# Editing a minibinder against a bacterial HxlR-family transcriptional regulator

The target is a bacterial transcriptional regulator of the HxlR family.

Target sequence: MAAKHQDEIRKPTAEITAGCAMGGLLEMLTRPWTLHILWLLSHNGAMRFGALRRAAEGISARILTLRLRTLEEKGFVSRTVKPTNPPEVTYAPTKRMAEMDGFMAQLHALSDKWKREDIGKYLHAADPIPATQPHSEEHDAAA

Starting binder sequence: SSDLVRRAYEALSRAKSPAEFQRELDRFLREARRRRRRAGGGGDDDDDDELAELMLIALVLFWQLFFSSNQ

A model of the two together, with the target as the first chain:
């Protein structure tokens, strides 16, 4: 009786492709200026191109355009054009950006955990599992 | 060396502005990519995993330092 589809062992390619998709997202987010632009939009809300360029001191208009285009394609930034004269173009963070904020808060908690584990490696010779586990109030960790 | 991510974490944690953070991150990312190219002959880890870990930790730190300061 052949085990049917679904549990069939896929080539590692499928998981590597998923990892590459995640890696592609990470690479895009860490390209020069991208984090700064996201921070500006999240902190200030909607901003026009010129305001973004001035706040991201040293960025060229070409690079800012490329970063905003990519962020819009990936759904992190929305672009609104009011058909005035001249046209008013603004960029704003999206719902996907808010989802990223929630994800990053959880990752921050993981980063703190990894830091403690690294300190623990310096302070011990064995692998204890002290069991003081997780539910640690899910409070927002302050930096 | 094999502690690239740790060194990056320490340096990025000290950044005082998004701009400084981004400059430091660019330096570490260039170093990680350079190591991957050399690792074709002698690197010490999976090149994609180290780079991905650096990127992920950088994102977490950036958010911690500059997005959650109001918590």
């Amino acid at each position: 009786m052949a085990a049917k589809h679904q549990d069939e062992i896929r080539k590692p390619t499928a998981e590597i492709t998923a990892g590459c998709a995640m890696g592609g997202l990470l690479e895009m987010l860490t390209r020069p200026w991208t984090l700064h632009i996201l921070w500006l939009l999240s902190h200030n809300g909607a901003m026009r191109f010129g305001a973004l360029r001035r706040a991201a001191e040293g960025i060229s208009a070409r690079i800012l355009t490329l970063r905003l285009r990519t962020l819009e394609e990936k759904g992190f930034v929305s672009r609104t054009v009011k058909p005035t004269n001249p046209p008013e173009v603004t960029y704003a963070p999206t719902k996907r950006m808010a989802e990223m904020d929630g994800f990053m808060a959880q990752l921050h908690a993981l980063s703190d955990k990894w830091k403690r584990e690294d300190i623990g490696k310096y302070l011990h010779a064995a692998d204890p599992i002290p069991a003081t586990q997780p539910h640690s109030e899910e409070h927002d960790a302050a930096a | 060396s094999s502690d690239l991510v740790r060194r990056a974490y320490e340096a990025l944690s000290r950044a005082k502005s998004p701009a400084e953070f981004q400059r430091e991150l660019d330096r570490f990312l260039r170093e990680a990519r350079r190591r991957r190219r050399r690792a074709g002959g002698g690197g010490d880890d999976d090149d994609d995993d180290e780079l991905a870990e650096l990127m992920l930790i950088a994102l977490v730190l950036f958010w911690q330092l500059f997005f959650s300061s109001n918590q």

Every structure and binding outcome here comes from computation, and none has been measured.

## F62L

Where does the F62L mutant land in predicted binding, relative to the starting design?

Result: Far below it. Binder F62, in helix 3, rests against target L35 and W39. With leucine there, the binder can no longer be placed on the target with confidence. Leucine is still hydrophobic, so the loss suggests that the size or flat face of the ring matters.

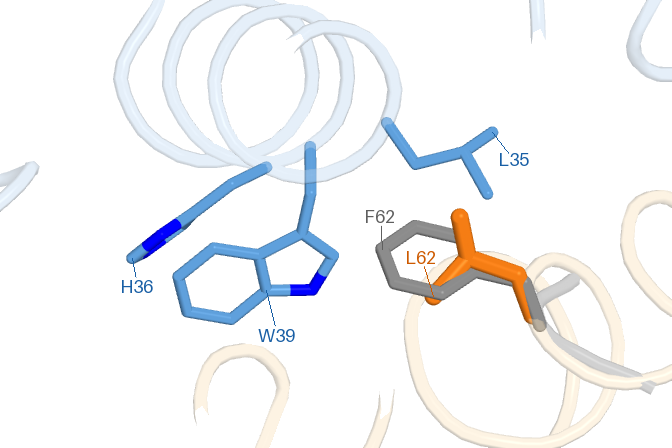
F62L laid onto the earlier design's pose, with the old side chain in gray, the new one in orange and target L35, H36 and W39 in blue. Throughout, dashed lines are the polar contacts of just the one model drawn; some don't hold up in repeat predictions, and the text doesn't count them.

## R6M

If R6M goes into the binder, is the modelled complex more or less stable?

Result: About equally stable. Neither arginine nor methionine at this helix 1 position keeps up a contact with the target, which probably explains why removing the charge matters little. The edit is not kept.

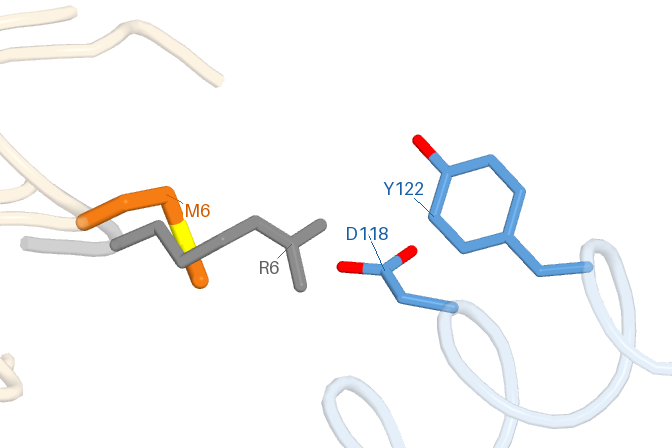
R6M, shown with target D118 and Y122.

## F67N

Is F67N predicted to be an affinity-maturing edit?

Result: No, it erodes predicted affinity. Binder F67, in helix 3, lies against target W39, S42 and M97. The smaller, polar asparagine only grazes target W39, H43 and D101, and binder D26 loses its contact with target P32. This patch seems to need more nonpolar surface than asparagine offers.

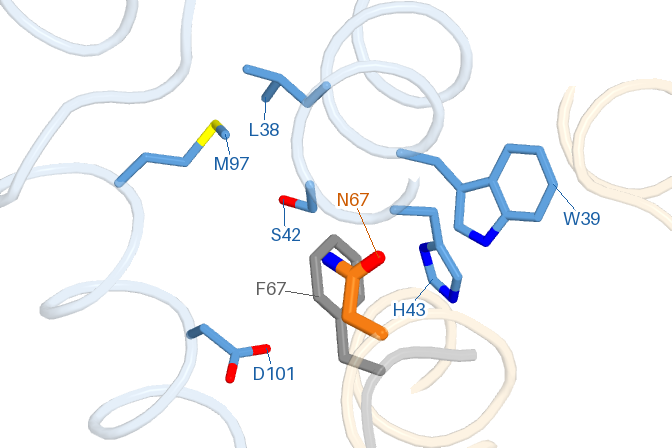
F67N, shown with target L38, W39, S42, H43, M97 and D101.

## F62K

Say F62K goes into the binder. Gain, loss, or no real change in predicted binding?

Result: A large loss. The ring that meets target L35 and W39 is gone, and no reliable binding arrangement emerges. A flexible, charged lysine is probably a poor partner for these two hydrophobic side chains.

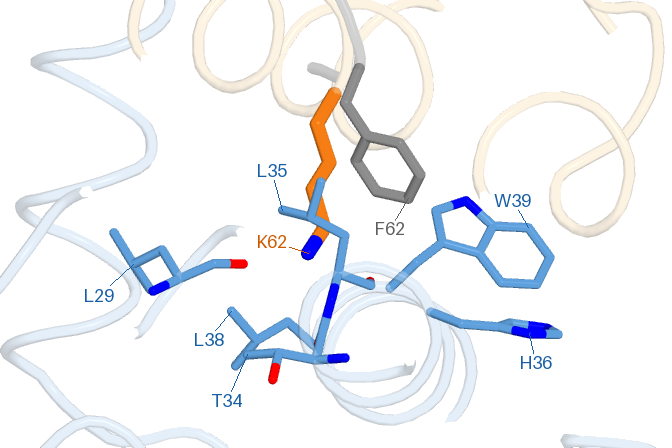
F62K laid onto the earlier design's pose, with target L29, T34, L35, H36, L38 and W39.

## A19V/V60T

Does A19V/V60T raise predicted binding?

Result: It doesn't; it lowers it. Binder position 19, in helix 2, only brushes target H36 before and after. In helix 3, binder V60 lightly touches target M104, L107 and H108, while threonine reaches just the first two. The binder also shifts on the target. A hydroxyl beside nonpolar residues may be unfavorable, but the effects of the two edits cannot be separated.

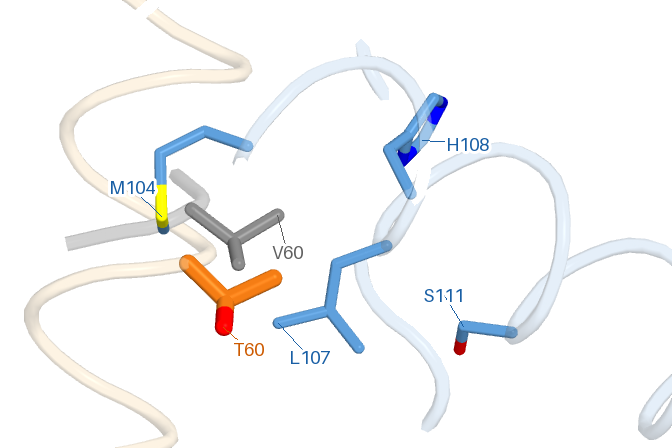
V60T, shown with target M104, L107, H108 and S111.

## F62W

Where does the F62W mutant land in predicted binding, relative to the best design so far?

Result: Far below it. Tryptophan keeps an aromatic ring at the position facing target L35 and W39, yet the binder's placement becomes uncertain. Aromatic character alone appears insufficient, and the larger double ring may not fit where phenylalanine does.

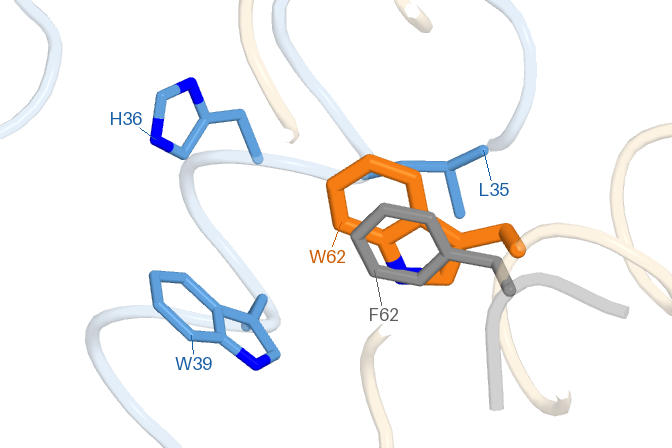
F62W, shown with target L35, H36 and W39.

## F66L

With F66L in the binder, is the modelled complex more or less stable?

Result: Much less stable. Binder F66, in helix 3, both presses against target W39 and forms a backbone hydrogen bond with it. The mutant has no dependable docked position. Since leucine offers the same backbone groups, the missing ring is the likelier cause.

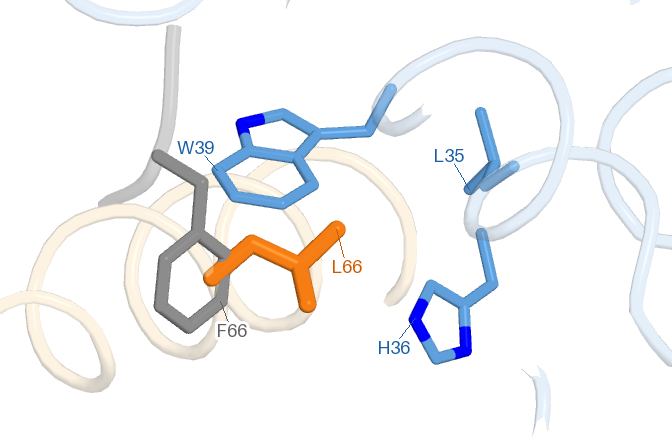
F66L, shown with target L35, H36 and W39.

## A19G/L29Y

Is A19G/L29Y expected to mature affinity?

Result: No, it sharply erodes predicted affinity. Both edits lie in helix 2, where binder A19 skims target H36 and binder L29 skims target T30. The double mutant cannot be docked with confidence. Glycine may weaken the helix and tyrosine may crowd its neighbors, but neither edit is tested alone.

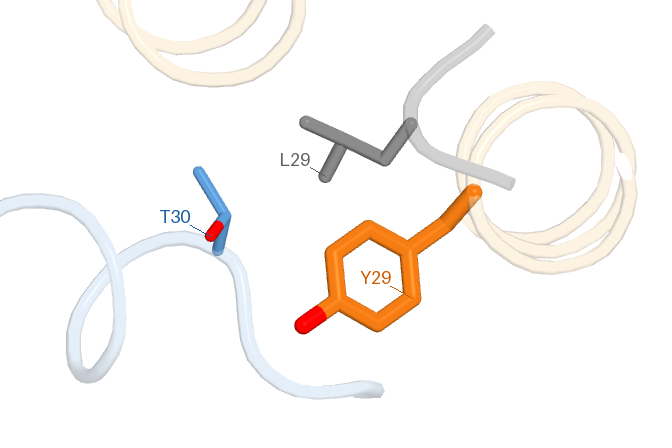
L29Y, shown with target T30.

## M55A

Say the binder carries M55A. Gain, loss, or no real change in computed binding?

Result: Loss. Binder M55, in helix 3, spans target L26, E27 and T30, whereas alanine reaches only L26. Covering this stretch of target helix seems to take a long side chain.

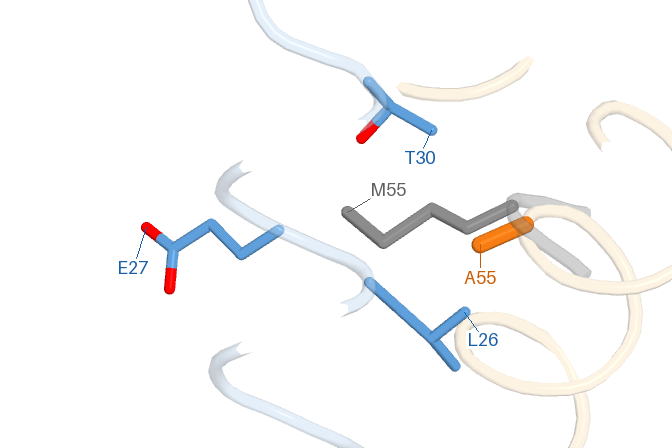
M55A, shown with target L26, E27 and T30.

## Q64Y

Does Q64Y raise modelled binding?

Result: It doesn't; it lowers it. Glutamine and tyrosine at this helix 3 position both lean on target H108, so the contacts do not explain the drop. The starting design is still the best design so far.

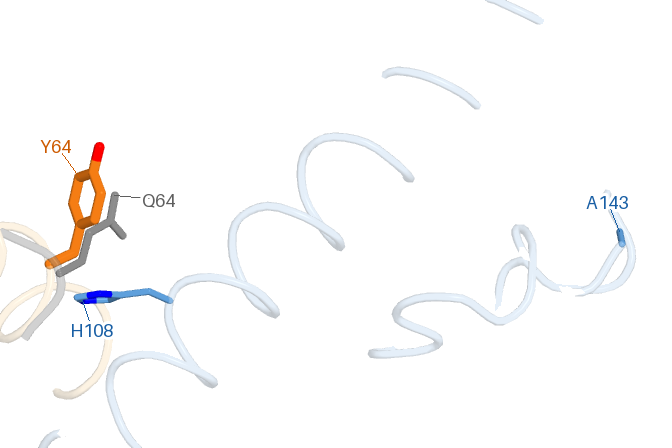
Q64Y, shown with target H108 and A143.

## L59V

Where does the L59V mutant land in predicted binding, relative to the best design so far?

Result: Above it. Binder L59, in helix 3, contacts target L29, T30 and L35, while valine sits against target L26 and L29. The shorter, branched side chain may fit more comfortably beside these two leucines, a reminder that shape can matter more than bulk. L59V is carried forward.

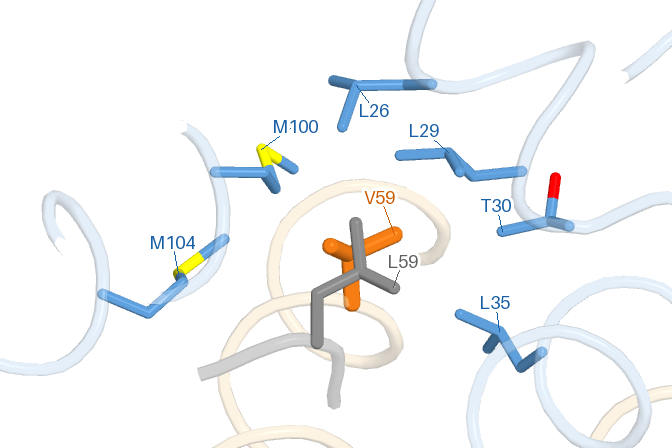
L59V, shown with target L26, L29, T30, L35, M100 and M104.

## A58L/F67V

If A58L/F67V goes into the binder, is the predicted complex more or less stable?

Result: Much less stable. In helix 3, binder A58 grazes target T30, but leucine there holds no lasting contact. Valine at binder position 67 keeps target W39 and loses S42 and M97. The binder shifts, and its L29 settles against target T30. Valine may be too short for its patch, though either edit could drive the loss. Neither is kept.

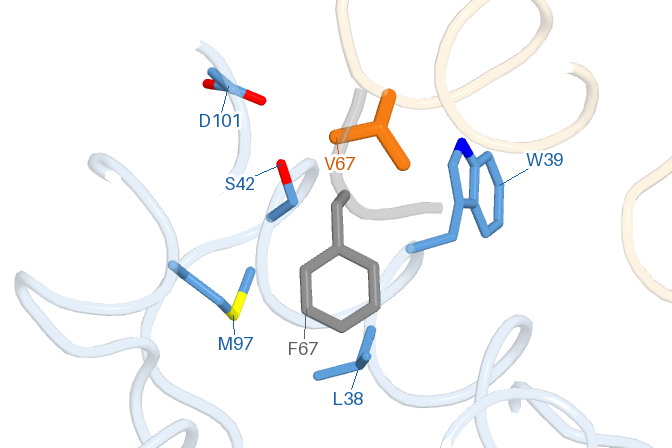
F67V, shown with target L38, W39, S42, M97 and D101.

## F62I

Does F62I count as an affinity-maturing edit in the predictions?

Result: No, predicted affinity falls steeply. When isoleucine replaces the ring lying against target L35 and W39, no trustworthy pose remains. Leucine, lysine, tryptophan and isoleucine all fare alike, which suggests that this site favors the particular shape of phenylalanine.

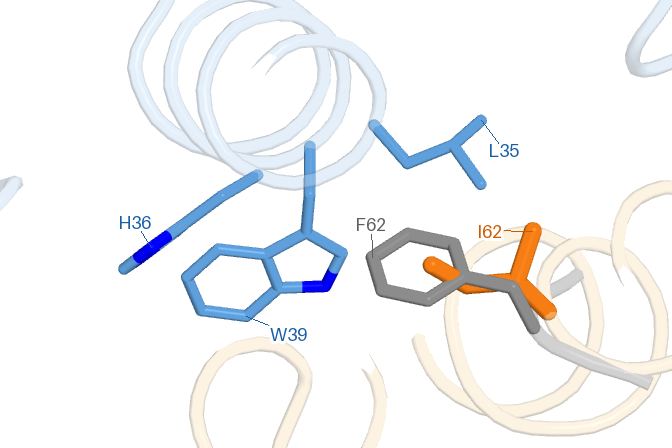
F62I, shown with target L35, H36 and W39.

## M55K/F67M

Say M55K/F67M goes into the binder. Gain, loss, or no real change in predicted binding?

Result: Gain. Binder K55 keeps methionine's contacts with target L26, E27 and T30 and adds a salt bridge to E27. Lysine suits such a site because its long carbon chain can pack while its positive tip pairs with the acid.

Binder M67 keeps target W39 and S42 and trades M97 for L38, while binder W63 stops packing against target D101. The salt bridge is a plausible source of the gain, but neither edit can be credited alone. Both are carried forward.

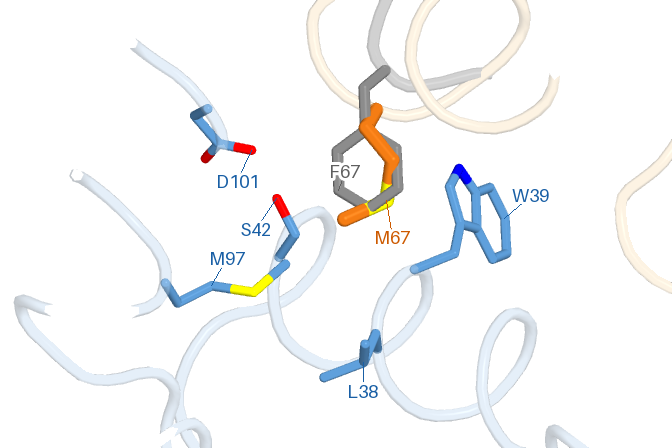
F67M, shown with target L38, W39, S42, M97 and D101.

## S68T

Does S68T raise predicted binding?

Result: It doesn't; predicted binding is flat. Binder S68, in the loop after helix 3, makes no consistent contact with the target, and neither does threonine. Exchanging one small hydroxyl side chain for another appears to change little, and serine stays.

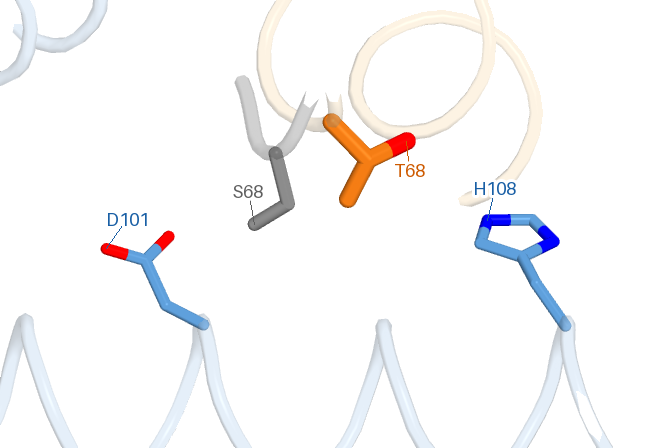
S68T, shown with target D101 and H108.

## S68L

Where does the S68L mutant land in computed binding, relative to the best design so far?

Result: Above it. Where serine has no stable contact, leucine nestles against target M104, A105 and H108. Its longer, nonpolar side chain probably covers a surface that serine and threonine cannot reach, extending the interface. S68L is carried forward.

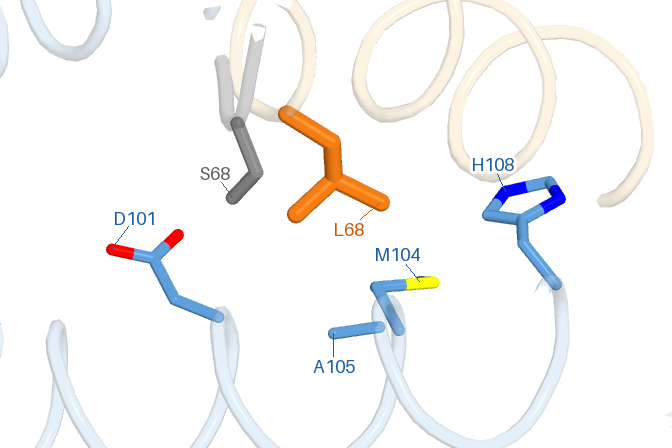
S68L, shown with target D101, M104, A105 and H108.

## D49K/L65Q

With D49K/L65Q in the binder, is the modelled complex more or less stable?

Result: About equally stable. One edit reverses a charge and the other makes a nonpolar residue polar, but neither helix 3 position engages the target steadily before or after. That likely explains the tolerance. The pair is not kept.

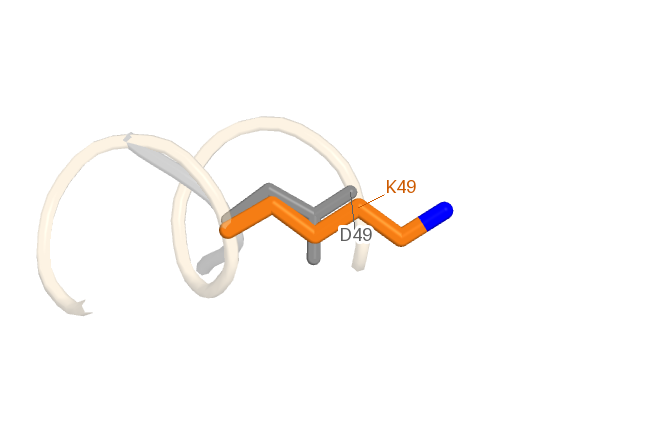
D49K, with the old binder laid onto the new pose and no target residue close enough to draw.

## R38A

Is R38A predicted to mature affinity?

Result: No, predicted affinity stays flat. Binder R38, in helix 2, has no persistent contact with the target, and alanine adds none, so the interface seems indifferent to the edit. Arginine stays.

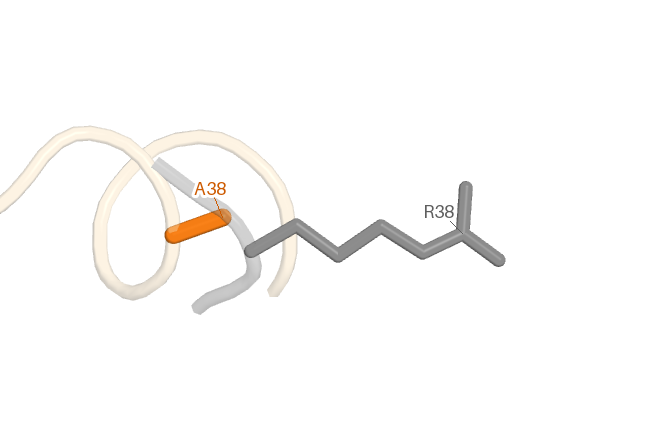
R38A, with no target residue near enough to be shown.

## D26A

Say the binder carries D26A. Gain, loss, or no real change in expected binding?

Result: No real change. Binder D26, in helix 2, rests on target P32, and alanine gives up that contact at no evident cost. A contact can appear in a structure yet contribute little. The edit is not kept.

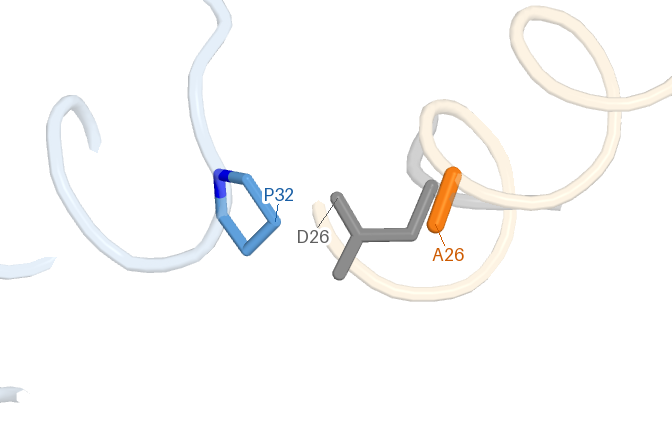
D26A, shown with target P32.

## The overall best design

The best design carries M55K/L59V/F67M/S68L and is predicted to bind far better than the starting design.

Final binder sequence: SSDLVRRAYEALSRAKSPAEFQRELDRFLREARRRRRRAGGGGDDDDDDELAELKLIAVVLFWQLFMLSNQ

Its interface is modelled with confidence. Two unedited binder residues also make contacts not seen at the start: R33 forms a salt bridge with target E27, and L56 lies against target L26.

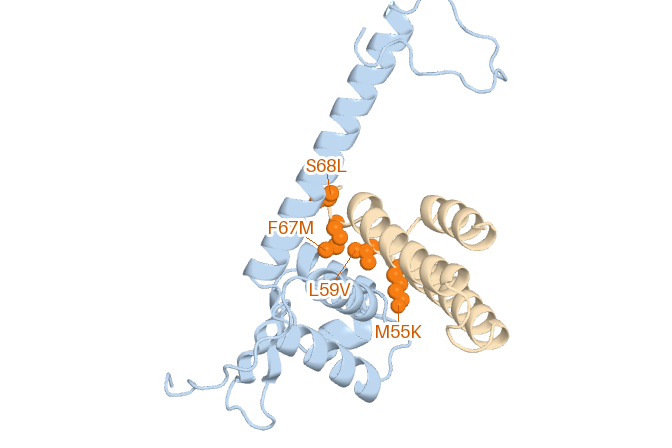
The whole final complex, with the target in pale blue, the binder in pale orange and the side chains that differ from the start as orange spheres.

## What this target wants from a binder

The predictions favor a largely hydrophobic face on binder helix 3, anchored by F62 against target L35 and W39, with F66 also engaging W39. Binder W63 covers target M97, M100 and M104 and hydrogen-bonds to D101, while binder P18, Q22 and L25 add contacts from helix 2. No edit tests those four residues.

Around that core, the predictions favor a compact valine at binder position 59, glutamine over tyrosine at 64, and leucine at 68 to reach target M104, A105 and H108. They also favor long side chains at binder positions 55 and 67, with the best pairing tried being a lysine facing target E27 and a methionine beside target W39 and S42.

The edits to avoid, by the same predictions, are replacing F62, swapping F66 for leucine, trimming position 55 to alanine and placing a short polar residue at 67. The pairs A19V/V60T, A19G/L29Y and A58L/F67V are also disfavored. Edits that stay out of contact with the target leave predicted binding about where it is.